Engineer: The target is a DUF2489 domain-containing protein from Pseudomonadota.

Target sequence: MTEPHWTTYLAALLTPTIAVFGASIAYHQWRTAQNKLKLDLFERRLSIYEAARDYLASVLTSGKTSQEAELKFLSGTRGAKWLFDDAIVQYLDNVLWHKICELGCIQSELEGLPAGEERSRNVHASADIRKWMVEQTSVLDKKFSPYLSLRH

Starting minibinder: GLSPAAQEELREAHELYQEVPRIPGEEARALIAAYEALPQLSDEDMEMMVKFVKNQLMRFLRRHRAEQAAAQ

All structures and binding outcomes here are computer predictions, not measurements.

The first trial is A30M, in the binder's second helix. How does it do?

Analyst: It scores about level with the starting design, which we keep. The binder settles a little differently, but neither alanine nor methionine makes lasting contact with the target.

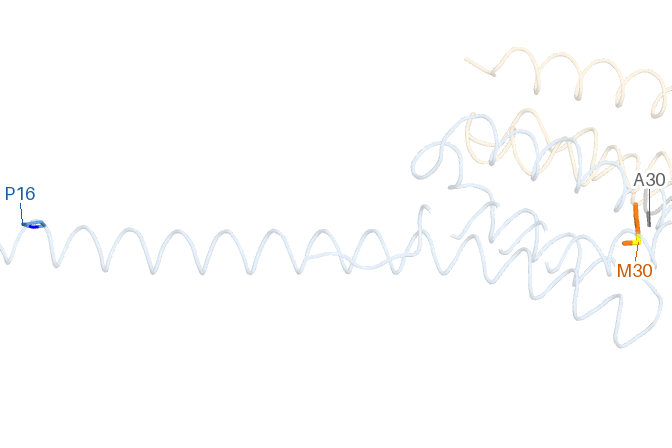
A30M near the target's Pro16, with the old side chain gray, the new one orange and target residues blue. Each close-up shows one of several predicted models, with close polar atoms joined by dashes; the text goes by what most predictions agree on, which may be fewer bonds.

Engineer: What about E44Y, in the third helix?

Analyst: Again the score is about unchanged, so Glu44 stays. Glutamate has a backbone hydrogen bond with the target's Arg78. In a shifted pose, tyrosine keeps that, adds further hydrogen bonding and lies against the target's Arg78 and Trp82, without evident benefit.

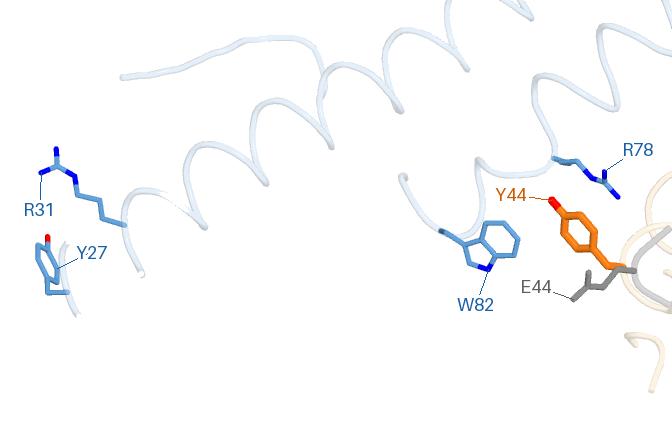
E44Y with the target's Arg78 and Trp82.

Engineer: And F52T, further along that helix?

Analyst: That scores below the start. Phe52 covers the target's Gln67, Leu71 and Leu74, whereas threonine only grazes the leucines. The small polar side chain probably leaves this greasy patch poorly covered, and a new salt bridge from the binder's Glu44 to the target's Arg78 does not compensate.

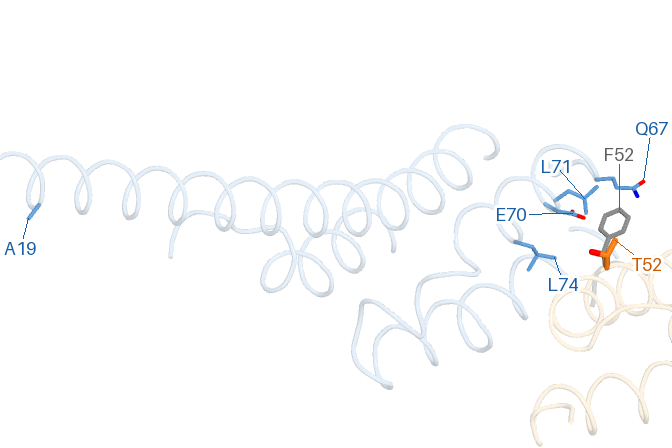
F52T with the target's Gln67, Leu71 and Leu74.

Engineer: How does N55L fare?

Analyst: It scores above the start and becomes the best design so far. Asn55 touches only the target's Cys101, while leucine also reaches Trp97 and Glu70. Burying a nonpolar side chain against tryptophan and cysteine plausibly explains the gain. The binder also moves somewhat, altering how its Arg59 hydrogen-bonds to the target's Ser108.

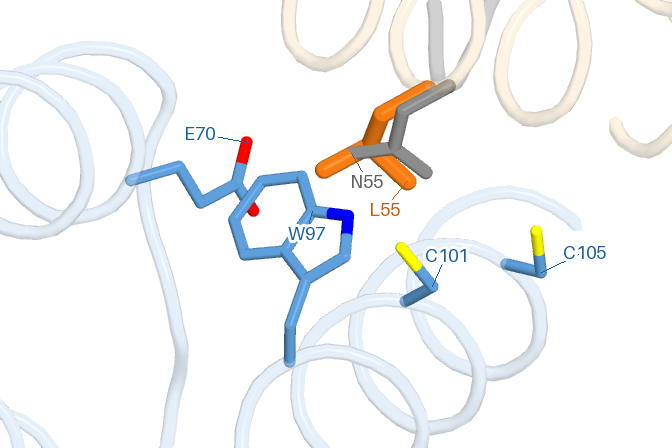
N55L with the target's Glu70, Trp97 and Cys101.

Engineer: With Leu55 carried forward, what does F52L do?

Analyst: It falls far below the best design so far. No reliable binding arrangement emerges, so there are no new contacts to read. Since threonine also loses ground here, I infer that the target's Gln67, Leu71 and Leu74 suit a broad aromatic ring, and that being hydrophobic is not enough.

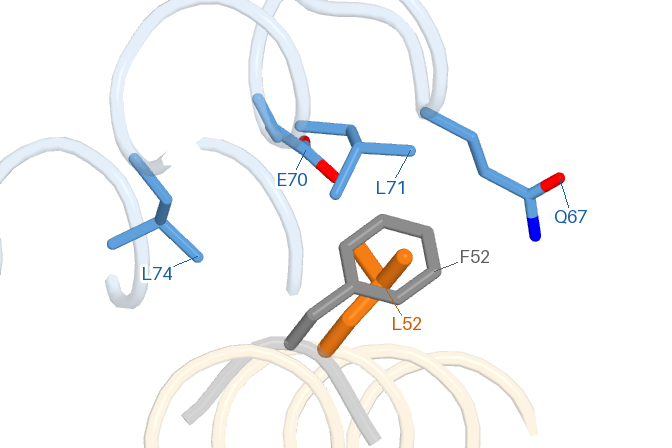
F52L overlaid on the earlier pose, with the target's Gln67, Leu71 and Leu74.

Engineer: What happens with M48K?

Analyst: The variant scores far below the best design so far. Met48 rests against the target's Leu74, Ser75 and Arg78. With lysine the binder docks differently, keeping Leu74 but forming a salt bridge to the target's Asp93 and a backbone hydrogen bond with Trp97. A positive charge may be unwelcome in methionine's original spot, between a leucine and an arginine.

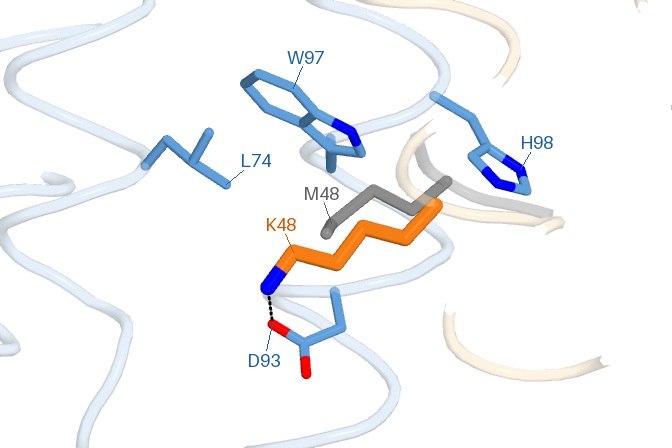
M48K in the new pose, with the target's Leu74, Asp93 and Trp97.

Engineer: Next is R59Y, also in the third helix.

Analyst: It lands far below, and the model cannot place the binder with confidence. Arg59 forms a salt bridge with the target's Glu70, hydrogen-bonds to Ser108 and the Gly104 backbone, and lies along Cys105. A neutral, stiff ring probably cannot reproduce that network.

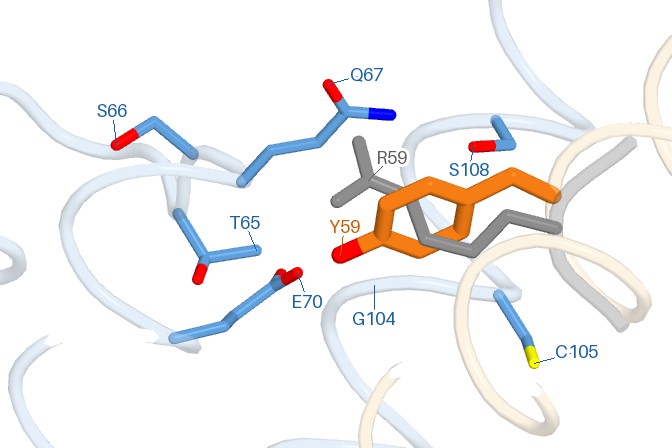
R59Y overlaid on the earlier pose, with the target's Glu70, Gly104 and Ser108.

Engineer: And R59P?

Analyst: This too scores far below the best design so far, with no dependable pose. Proline offers neither arginine's charge nor its hydrogen-bond donors, and it may also distort the helix that carries the interface.

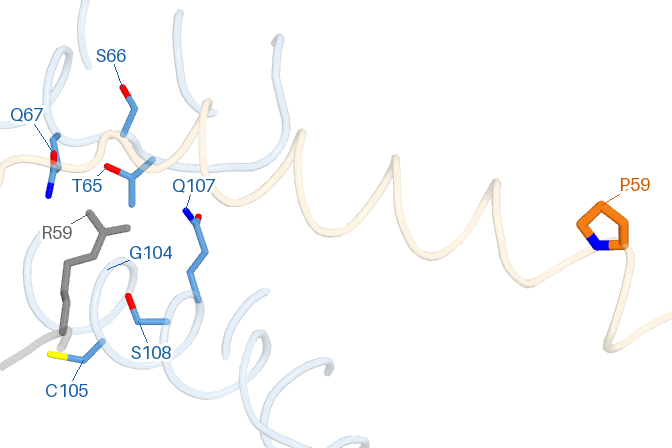
R59P overlaid on the earlier pose, with the target's Gly104, Cys105 and Ser108.

Engineer: How does L55F compare?

Analyst: Phenylalanine scores below leucine. It keeps the contacts with the target's Glu70, Trp97 and Cys101 and adds Gly104, but the binder's Arg59 loses its hydrogen bond to that glycine's backbone. The larger ring may crowd the space arginine uses.

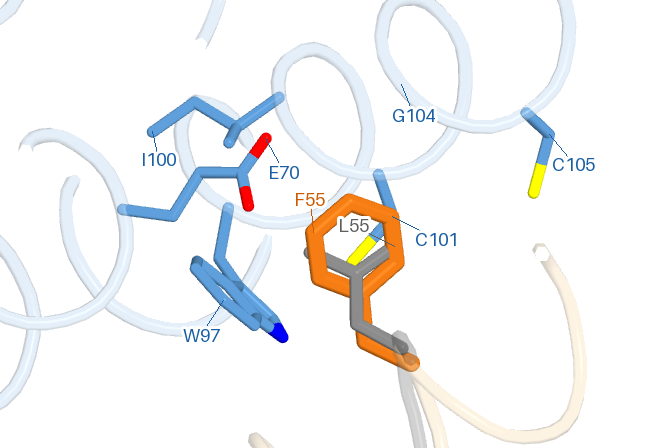
L55F with the target's Glu70, Trp97, Cys101 and Gly104.

Engineer: What does R63I give?

Analyst: A score far below the best design so far. Arg63 lies against the target's Ser108 and forms a salt bridge with Glu111, while isoleucine retains only Ser108. The binder moves, its Gln56 loses a hydrogen bond to the target's Glu70, and its Ala66 and Glu67 leave the target's Gly112. The salt bridge may anchor this end of the helix.

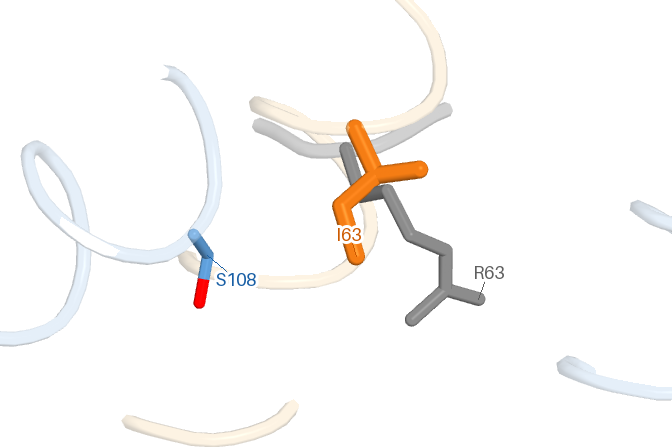
R63I in the new pose, with the target's Ser108.

Engineer: And R63Y?

Analyst: It also comes in far below. Tyrosine touches the target's Ser108, Glu111 and Gly112 but cannot form the salt bridge. As the binder repositions, its second helix meets the target's Ala11, Leu14 and Ile18, while its Glu44 and Arg59 lose hydrogen bonds to the target's Arg78 and Gly104, respectively. Both replacements at 63 suggest that charge matters more than added surface.

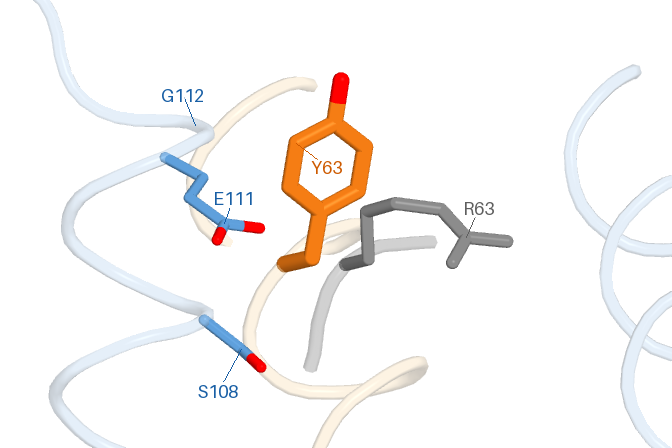
R63Y in the new pose, with the target's Ser108, Glu111 and Gly112.

Engineer: Where does L55D land?

Analyst: Below the best design so far. Aspartate still touches the target's Trp97 and Cys101, but puts a negative charge near Glu70. Repulsion may unsettle the neighborhood, since the binder's Gln56 loses its hydrogen bond to that glutamate and its Arg59 loses those to the target's Gly104 and Ser108.

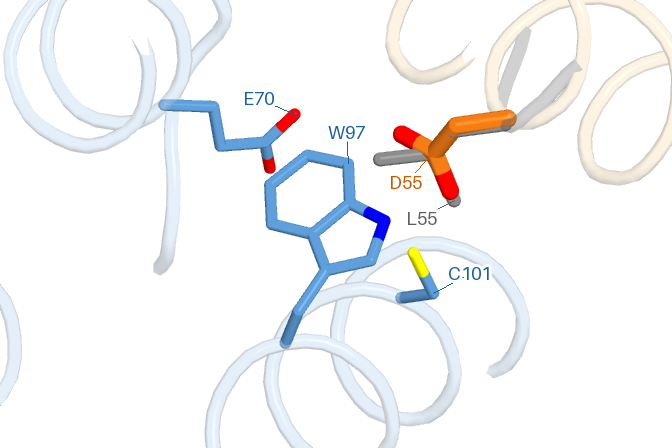
L55D in the new pose, with the target's Glu70, Trp97 and Cys101.

Engineer: What about the opposite charge, L55R?

Analyst: Arginine scores far below leucine. It touches the same target residues and even adds a salt bridge to Glu70, so the contacts alone do not explain the drop. Burying a bulky charged group so close to the binder's own Arg59 may be costly.

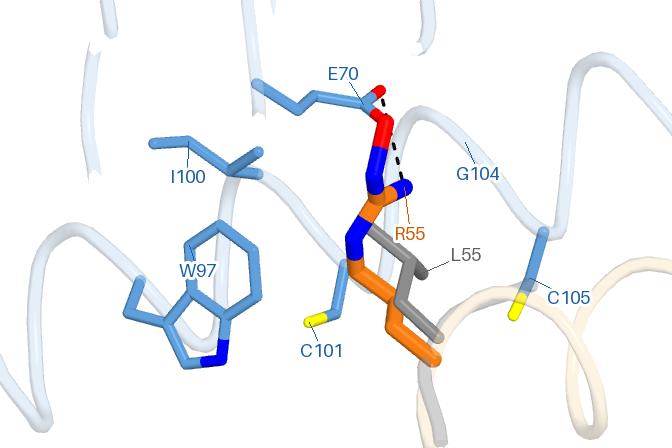
L55R with the target's Glu70, Trp97 and Cys101.

Engineer: And L55V?

Analyst: That mutation scores below the best design so far. Valine keeps the target's Trp97 and Cys101 but no longer reaches Glu70, and the binder's Ala66 regaining the target's Glu109 does not offset the loss. Taken together, these variants suggest a site suited to a nonpolar side chain of leucine's size.

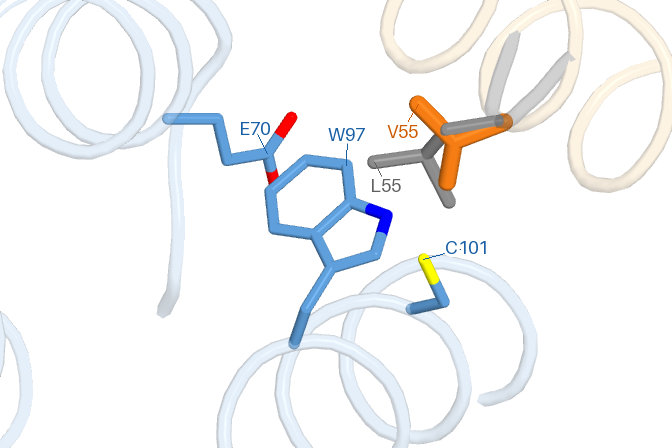
L55V in the new pose, with the target's Glu70, Trp97 and Cys101.

Engineer: How does R59L turn out?

Analyst: The score drops far below that of the Arg59 design. Leucine still sits against the target's Gly104, Cys105 and Ser108, with a backbone hydrogen bond to the serine, but the Glu70 salt bridge and Gly104 hydrogen bond disappear. The binder slips, and its Gln56 also loses the hydrogen bond to the target's Glu70. As with tyrosine and proline, the missing charged tip seems the likely problem.

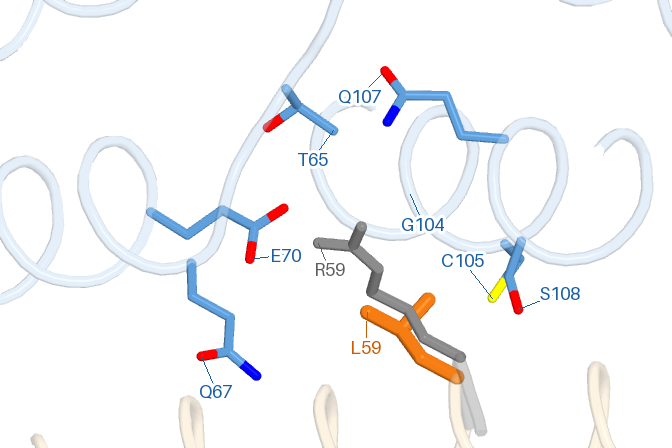
R59L with the target's Glu70, Gly104, Cys105 and Ser108.

Engineer: What about E67L, near the binder's C-terminus?

Analyst: It scores far above the best design so far and takes its place. Both glutamate and leucine touch just the target's Gly112, so the contacts do not account for the gain. Leucine might cover the exposed glycine better, or removing a negative charge near the target's Glu111 might help.

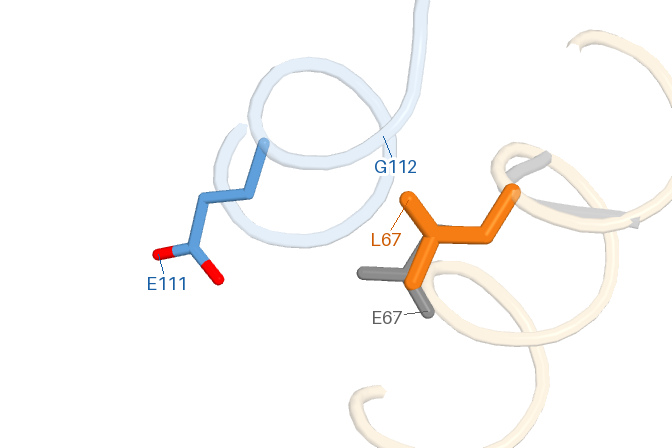
E67L with the target's Glu111 and Gly112.

Engineer: With Leu55 and Leu67 in place, how does A70T do?

Analyst: Threonine scores below alanine, so Ala70 stays. Both touch Pro114 in a target loop, and threonine adds a hydrogen bond to the target's Gly112 backbone. The contacts give no clear reason for the decline, though threonine is generally less favorable in a helix.

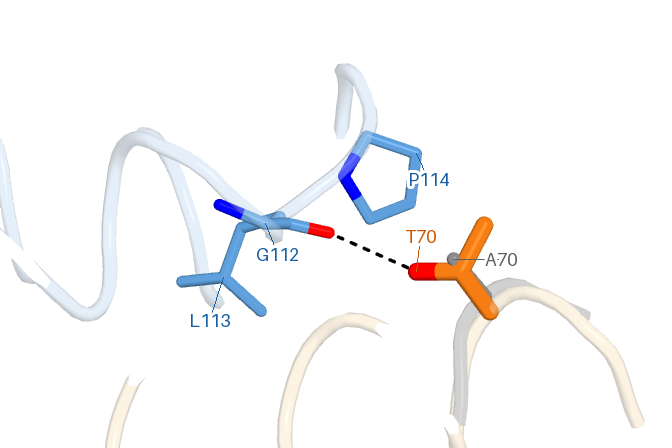
A70T in the new pose, with the target's Gly112 and Pro114.

Engineer: Which design is best overall?

Analyst: The one carrying N55L+E67L. It scores far above the start, and its interface is predicted with confidence.

Its sequence is: GLSPAAQEELREAHELYQEVPRIPGEEARALIAAYEALPQLSDEDMEMMVKFVKLQLMRFLRRHRALQAAAQ

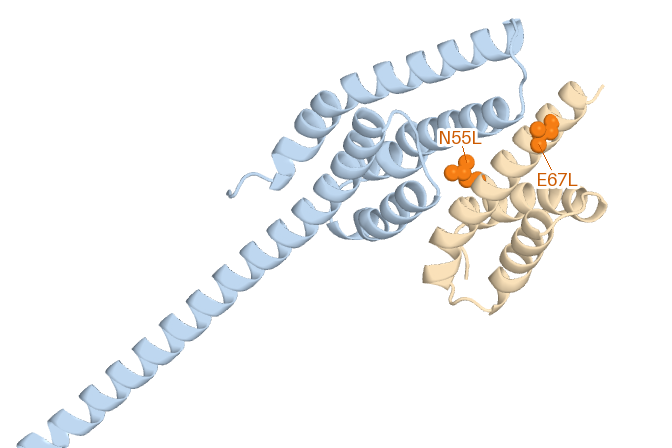
The whole final complex, with the target pale blue, the binder pale orange and the mutated side chains as orange spheres.

Engineer: So what does this target want from a binder?

Analyst: The predictions favor one long helix, here the binder's third, with nonpolar anchors followed by positive charges. Met48 and aromatic Phe52 cover the patch around the target's Leu71 and Leu74, and medium-sized Leu55 fits against the target's Trp97 and Cys101. Arg59 pairs with the target's Glu70 while hydrogen-bonding to Gly104 and Ser108, and Arg63 pairs with the target's Glu111. At the helix end, leucine at 67 and alanine at 70 are favored against the target's Gly112 and Pro114.

The binder's Lys51 and Arg62 also form salt bridges, with the target's Asp93 and Glu109 respectively, and its Gln56 hydrogen-bonds to the target's Gln67 and Glu70, but no trial tests these positions.

The predictions argue against lysine at 48, smaller side chains at 52, either charge or a poor size match at 55, and neutral replacements at 59 or 63. An extra salt bridge or hydrogen bond does not by itself improve predicted binding, especially when it comes at the expense of these anchors.